# Side-chain swaps in a minibinder against a bacterial RidA family protein

A loop glutamate wedged between two prolines was the landmark of this site on the target, a bacterial RidA family protein. The binder was an 86-residue miniprotein. All structures and outcomes here were computed rather than measured, and real binding may differ.

Target: MADIHHPLKARPKGARQHATAGPYSPVLEVDATRLVVISGQVAVDMSGAVVGSTIEEQTRATLENCAAQMASADCTLGDVFKVNIYLTDLAQWTRFNTVYEEMMPEPLPVRTAVQAVLLPGFLVEIEMWAVKSKD

Starting binder: GELERAIRIVLRKARQPRANAKGNPKGRRAVRKAARKAIKALRDFARKNKGKKILFMATFRFTNNKGKKKAIPLVVPLRAPLNGNQ

Co-folded model of the target and the binder:
């Protein structure tokens, strides 16, 4: 019954979501005292090489890169309230979601996902917006 | 210093996974075990990488109160102390 609490983002009580909805919040109210926004991340290592050949491998690497970028601003993936996802092949959506749900802490961000052409070698790109307190 | 700060960050960041496992004693024990393991790994990593600016990563694996498996990454940037001294 009780939802996971975050001090700066919360699902409003009246928010609706269908029974088979994926791993995202339909609505979040956000107390945006300080925003942390990262550029879209892809499955790349520090040398610039592509990491992983499957959607599962690349999603994991991409989310780890997101977590690393957020850490530079003293945020975690738990502070993220909005995620934009770009996939090259929507047939891989269920496989992407399995890894995403595993790696994203609750309360889950609101989310948009679309199919897109990405730079060569990348299967997924993820952009995130997070919130942190000023103190 | 830096290592103690990083340990406090691990413990602070473990609060959310622990809340995710409320009402699931097996899941809560897994989160506590993951935090202890991460702290041990952080101490070993800092000792092996003295004086370097490092990016420590650990993963919290547990089953939450909705029965979903979680593998939440934790990233802690720190500069390891020189020569093992604090």
């Amino acid at each position: 019954m009780a939802d996971i609490h975050h001090p700066l983002k919360a699902r409003p009580k009246g928010a609706r979501q269908h029974a088979t909805a994926g791993p995202y919040s339909p609505v979040l109210e956000v107390d945006a005292t300080r925003l942390v926004v990262i550029s879209g991340q892809v499955a790349v290592d520090m040398s610039g090489a592509v990491v992983g050949s499957t959607i599962e491998e690349q999603t994991r690497a991409t989310l780890e890169n997101c977590a690393a970028q957020m850490a530079s601003a003293d945020c975690t993936l738990g502070d993220v309230f909005k995620v934009n996802i770009y996939l090259t092949d929507l047939a891989q959506w269920t496989r992407f979601n399995t890894v995403y749900e595993e790696m994203m802490p609750e309360p889950l961000p609101v989310r948009t996902a679309v199919q897109a052409v990405l730079l060569p070698g990348f299967l997924v790109e993820i952009e995130m917006w997070a919130v942190k307190s000023k103190d | 210093g830096e290592l103690e700060r990083a340990i406090r960050i691990v413990l602070r960041k473990a609060r959310q996974p622990r809340a995710n496992a409320k009402g699931n004693p097996k899941g809560r024990r897994a989160v506590r075990k993951a935090a202890r393991k991460a702290i041990k790994a952080l101490r070993d990593f800092a000792r092996k990488n003295k004086g370097k600016k490092i990016l420590f990563m650990a993963t919290f694996r547990f089953t939450n109160n909705k029965g979903k498996k979680k593998a939440i990454p934790l990233v802690v940037p720190l500069r390891a102390p020189l020569n093992g001294n604090q």

That glutamate, target E106, met the binder's first helix and both its strands, while the second strand ran on across the target's helices. Each variant was made from the incumbent, the best design so far, and its swaps were kept only if it did better.

## Q16N and M57P

Binder Q16, in the first helix, hydrogen-bonded to the backbone of target E106, and binder M57, in the first strand, lay against target E64. Edited by Q16N and M57P, the binder was predicted to bind less strongly. No reliable pose emerged. Proline may have disrupted the strand, or the shorter asparagine may have fallen out of reach.

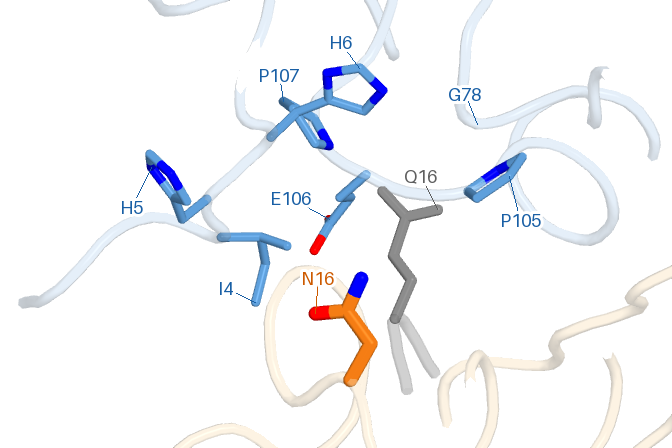
Q16N laid onto the incumbent's pose near target P105 and E106, with the old side chain gray, the new orange and target residues blue. Each close-up shows one of several predicted models, with close polar atoms joined by dashes; the description keeps to bonds found in a majority of the models.

## N20Y and K68R

In the binder, helix residue N20 touched target I4 and E106, and second-strand K68 formed a salt bridge with target E101. Put simply, N20Y with K68R made the modelled binder stick about as tightly as before. Tyrosine kept the same neighbours, and arginine preserved the charge pair.

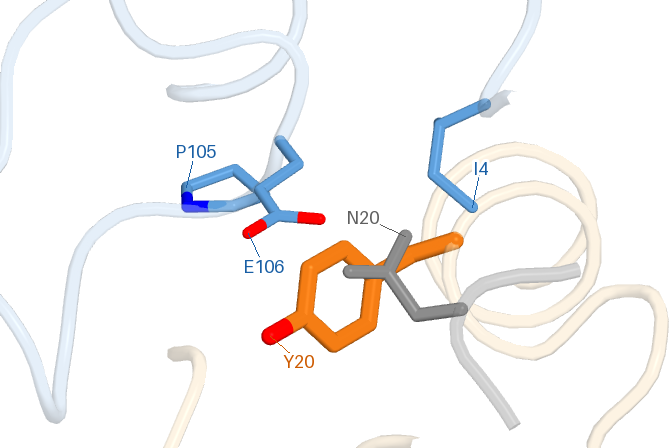
N20Y beside target I4, P105 and E106.

## N20K and K68R

K68R, opposite target E101, now came with a lysine for binder N20, beside target I4 and E106. Taken together, the swaps appeared to disfavor predicted binding, and the binder's placement became uncertain. Since the previous variant also carried K68R, the difference pointed to K20, whose charge perhaps sat poorly against hydrophobic target I4.

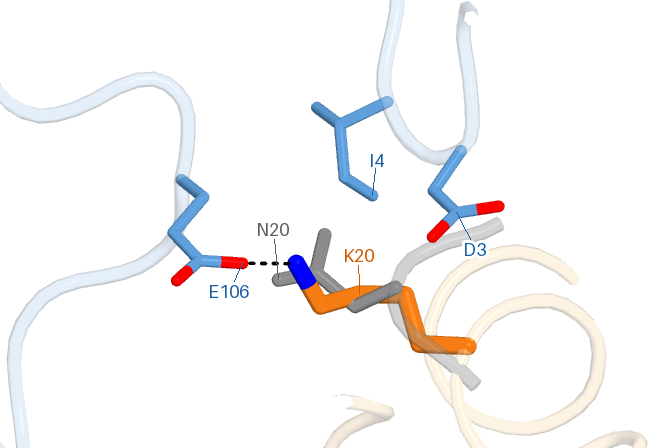
N20K beside target D3, I4 and E106.

## A71L and I72L

On the second strand, binder A71 touched target E102 and hydrogen-bonded to it backbone to backbone, while binder I72 rested on target P105. Both became leucine, and computed affinity fell. The complex was poorly defined; extra bulk at 71 or altered branching at 72 may have disturbed the backbone pairing.

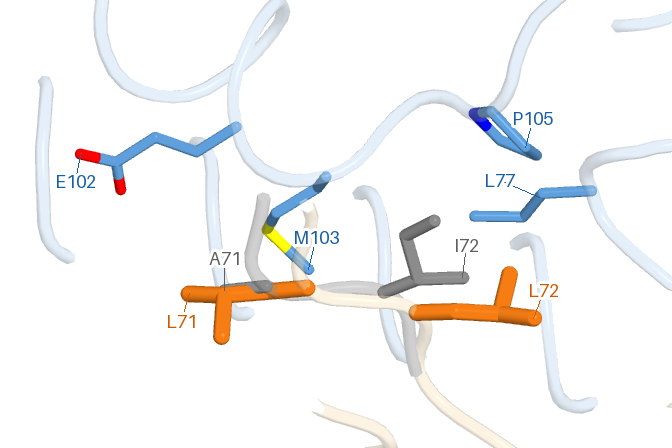
A71L and I72L with target L77, E102, M103 and P105.

## L55K and P73Q

First-strand binder L55 grazed target A68, and second-strand binder P73 nestled against target A67, L77 and M103. In the prediction, the L55K and P73Q variant seemed to bind less strongly than the incumbent. It found no convincing pose, plausibly because both swaps brought polar groups to nonpolar surfaces.

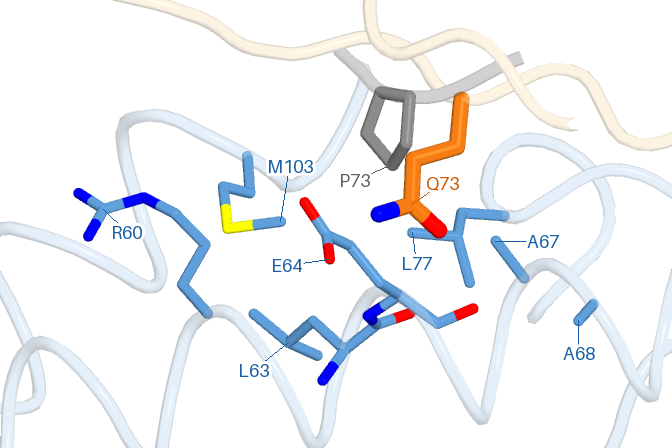
P73Q laid onto the incumbent's pose near target A67, L77 and M103.

## Q16S and P77S

Binder Q16 bonded to the target E106 backbone, and second-strand binder P77 sat on target A71. With both changed to serine, the binder was expected to bind more strongly, and it became the incumbent.

S16 only brushed target E106, so the old hydrogen bond looked dispensable, and S77 stayed on target A71. The salt bridge to target D74 passed from binder R12 to R5. Binder I72 gained target M104 and binder L74 gained target T76, while binder P73 lost target A67. The interface may have resettled, helped by a strand freed of a proline, but neither swap was tested alone.

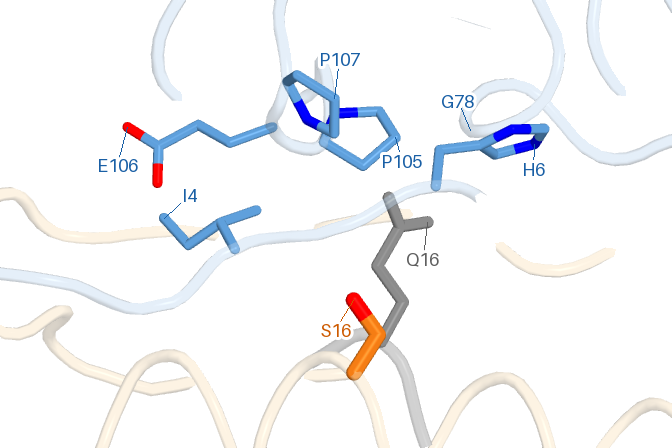
Q16S near target P105, E106 and P107.

## A71N

Binder A71, the backbone partner of target E102, became asparagine. Taken on its own, A71N appeared to disfavor predicted binding heavily. The binder could not be placed with confidence. Backbone pairing draws two chains close, and probably left little room for a larger, polar side chain.

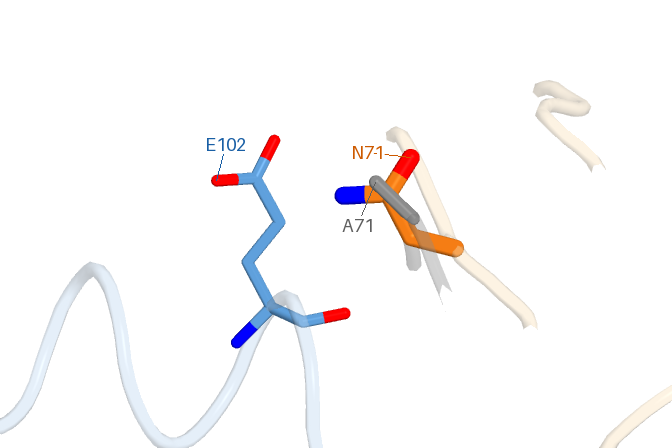
A71N laid onto the incumbent's pose beside target E102.

## L55A and N65S

Binder L55 lightly touched target A68, whereas N65, in a binder loop, had no lasting partner. The binder was modified through L55A and N65S, and its computed affinity fell. No dependable pose remained. Trimming the leucine or altering the loop might have unsettled the binder's own fold, since the lost contact alone explained little.

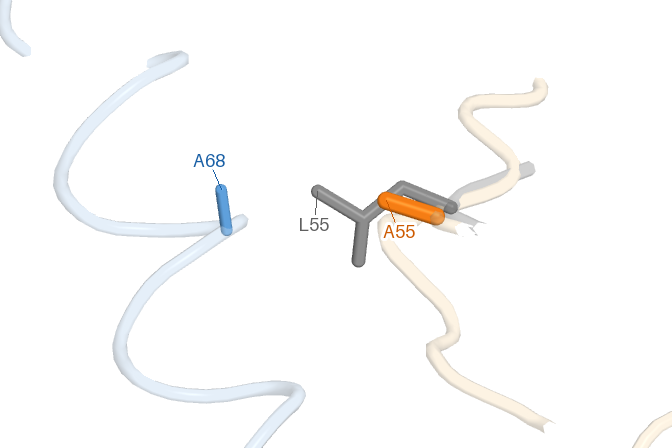
L55A laid onto the incumbent's pose beside target A68.

## K13F and V75A

On the binder's helix, K13 skimmed target T76, G78 and P105; on its second strand, V75 covered target A67, A68 and A71. The K13F and V75A variant seemed, as modelled, to bind far more strongly than the incumbent, and replaced it.

F13 packed against target T76 and P105, and A75 retained only target A67. Binder I9 also reached target D74, binder N20 hydrogen-bonded to target E106, and binder I72 met target M103. Aromatic rings sit well on proline, and alanine may have let the strand settle closer, though the credit belonged to the pair.

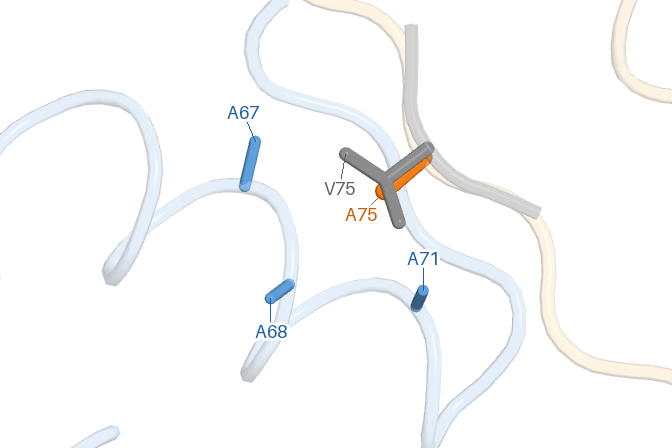
V75A facing target A67, A68 and A71.

## I72P and S77I

Binder I72 now lay along target M103, M104 and P105, with binder S77 on target A71. Given I72P and S77I, the binder was predicted to bind far less strongly. It had no trustworthy pose. Proline lacks an amide hydrogen and could have distorted the strand beside its backbone pairing, while isoleucine may have crowded the target helix.

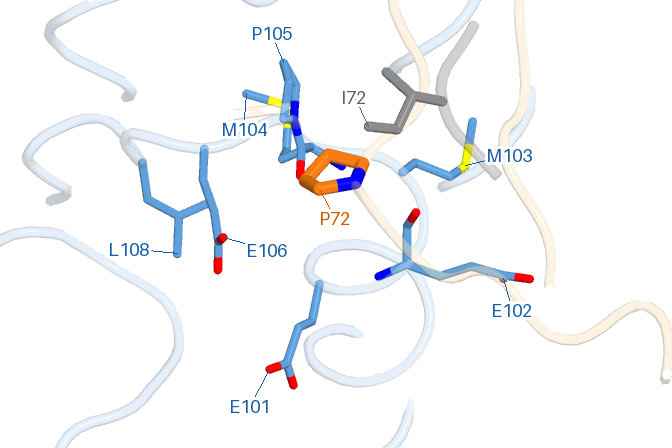
I72P laid onto the incumbent's pose near target E102, M103, M104 and P105.

## R12T and P73W

Binder R12, in the helix, had no steady contact at this stage, and binder P73 lay against target A67, L77 and M103. In short, R12T with P73W made the modelled binder stick far less tightly. The complex was unresolved. Tryptophan was probably too large for the proline's niche, although losing a positive charge near an acidic surface could also have mattered.

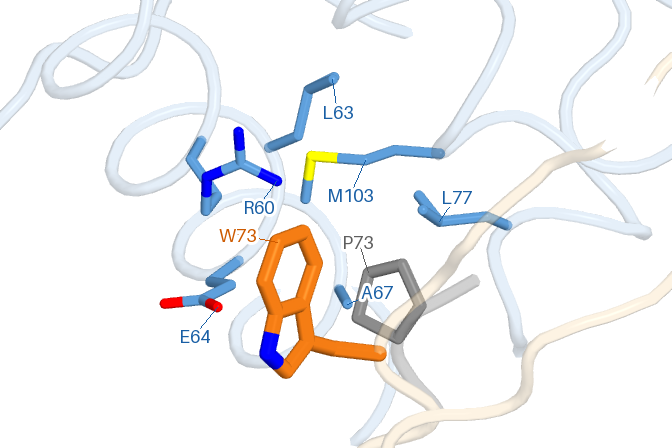
P73W laid onto the incumbent's pose near target A67, L77 and M103.

## I72V and L74E

Binder I72 spanned target M103 to P105, and nearby binder L74 leaned on target T76. Taken as a pair, I72V and L74E appeared to disfavor computed binding severely. No clear docking survived. Valine may have reached the target loop less well, or glutamate at 74 may have been partly buried without a counter-charge.

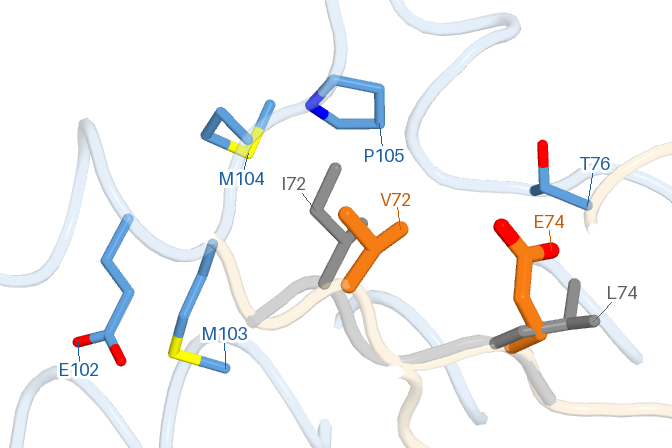
I72V and L74E with target T76, M103, M104 and P105.

## I72E

The same binder isoleucine, against target M103, M104 and P105, was next swapped alone. Through I72E, predicted affinity rose, and this variant became the incumbent.

E72 kept target M104 and P105 but not M103. Binder N20 lost its packing on target E106, as did binder P73 on target A67, so the contacts did not explain the gain. Conceivably glutamate's methylenes did the packing while its charge suited the very basic binder.

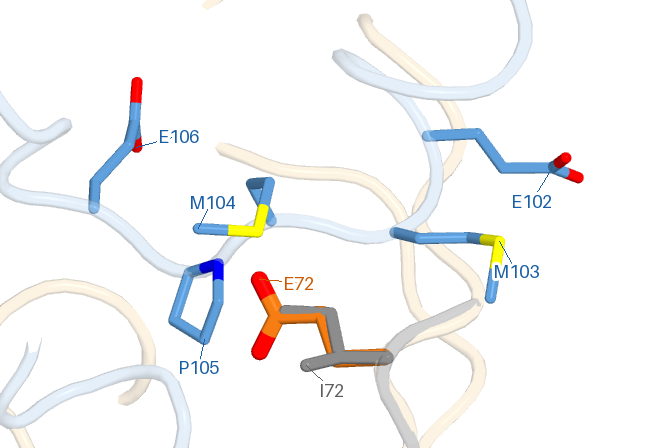
I72E alongside target M103, M104 and P105.

## P17L

Binder P17, in the first helix, touched target H5. The P17L variant seemed in the prediction to bind about as strongly as the incumbent. Leucine found no stable partner, but binder N20 gained a hydrogen bond to the target E106 backbone, perhaps offsetting the loss.

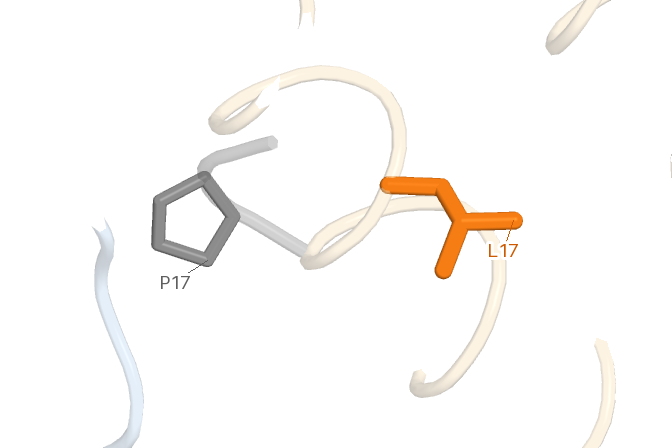
P17L with the old binder laid onto the new pose and no target residue close enough to draw.

## I9N and A71W

Binder I9 rested on target D74 from the helix, and binder A71 still paired with target E102. Edited by I9N and A71W, the binder was expected to bind far less strongly. Its position could not be established. Crowding at 71 would fit the earlier leucine and asparagine results, though lost packing at 9 may have contributed.

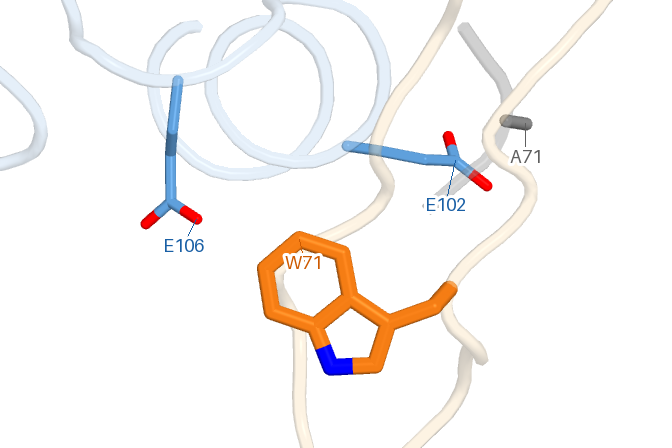
A71W laid onto the incumbent's pose near target E102 and E106.

## L55E and S77T

Binder L55 and S77 sat on target A68 and A71, respectively. Put simply, L55E with S77T made the binder stick far less tightly in the model.

Neither new residue held a steady contact. Binder F13 left target T76 and P105, and binder R12 lost a salt bridge it had by then formed with target D79. New contacts from binder R18, K66 and P73 to target I4, E106 and A67, respectively, did not compensate. A carboxylate facing alanine, or threonine's extra methyl, may have shifted the whole binder.

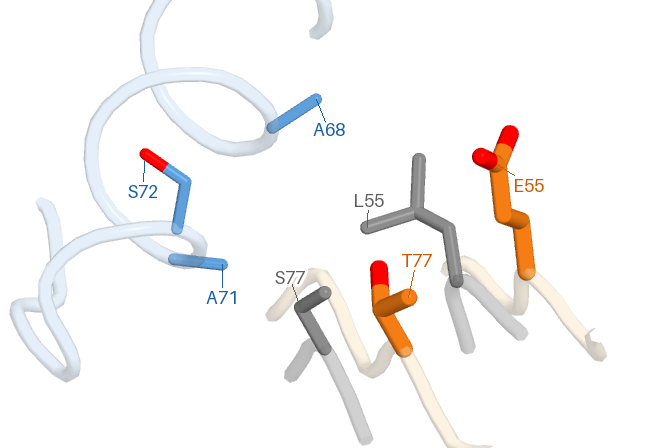
S77T and L55E with target A68, A71 and S72.

## P17R and A21L

Binder P17 lay on target H5, and A21, in a binder loop, just reached target D3. Taken together, P17R and A21L appeared to favor predicted binding, and both were kept.

R17 lay against target P105 and hydrogen-bonded to the target E106 backbone, to which binder N20 also gained a bond. L21 had no lasting contact. Arginine's long reach was a plausible cause, since leucine at 17 had brought the same N20 bond without benefit, but A21L could not be excluded.

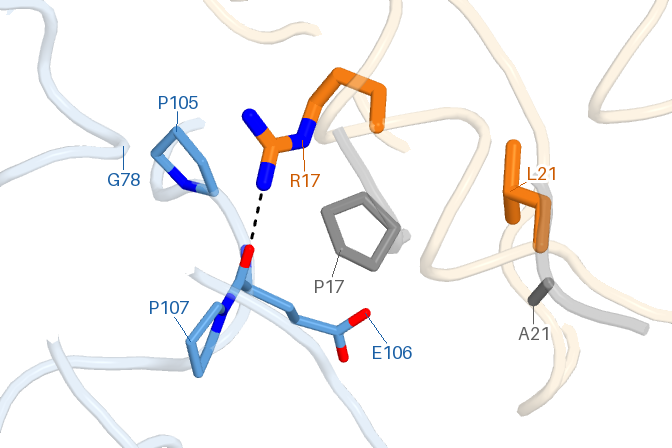
P17R and A21L, with the old binder laid onto the new pose, shown with target G78, P105, E106 and P107.

## N64H and E72I

First-strand binder N64 hydrogen-bonded to target E106, and binder E72 now touched target M103, M104 and P105. With the binder modified through N64H and E72I, computed affinity fell steeply. No credible pose was found. The reversal at 72 agreed with the earlier preference for glutamate, and histidine may also have broken the bond to target E106.

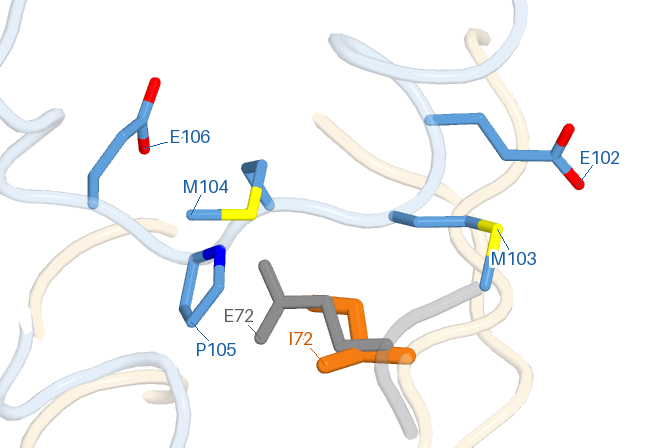
E72I beside target M103, M104, P105 and E106.

## The design with K13F, Q16S, P17R, A21L, I72E, V75A and P77S

The best design overall carried these swaps. It had a confidently modelled interface and was predicted to bind far more strongly than the start.

Final binder: GELERAIRIVLRFARSRRANLKGNPKGRRAVRKAARKAIKALRDFARKNKGKKILFMATFRFTNNKGKKKAEPLAVSLRAPLNGNQ

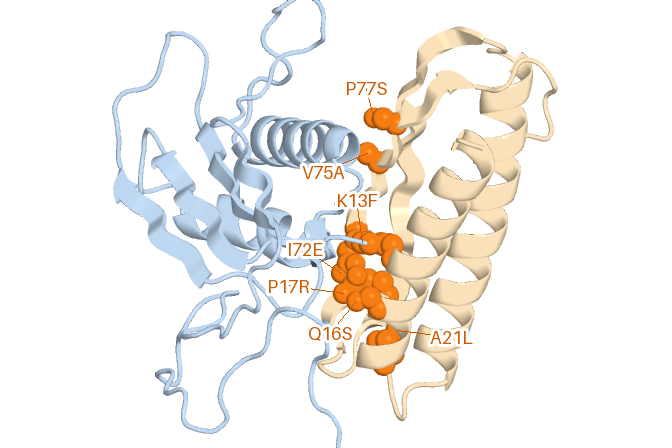
The whole final complex, with the target pale blue, the binder pale orange and side chains that differ from the start as orange spheres.

## What this target wants from a binder

The predictions favored a closely fitting second strand: alanine at binder 71 for backbone pairing with target E102, glutamate at 72 along target M103 to P105, proline at 73 against target L77 and M103, and leucine at 74 on target T76. The target's alanine-rich helix was best met by small binder residues at 75 and 77, with leucine at 55.

On the binder's helix, they favored phenylalanine at 13 over target T76 and P105, serine at 16, and arginine at 17 reaching the target E106 backbone. Binder N20 and N64 also held that glutamate, while binder R5 and R12 paired with target D74 and D79.

The predictions argued against bulk at binder 71 or 73, new prolines in the strands, charge at 55 or 74, and lysine at 20. Most of these preferences were inferred from paired swaps; the firmest, each tested alone, were alanine over asparagine at 71 and glutamate over isoleucine at 72.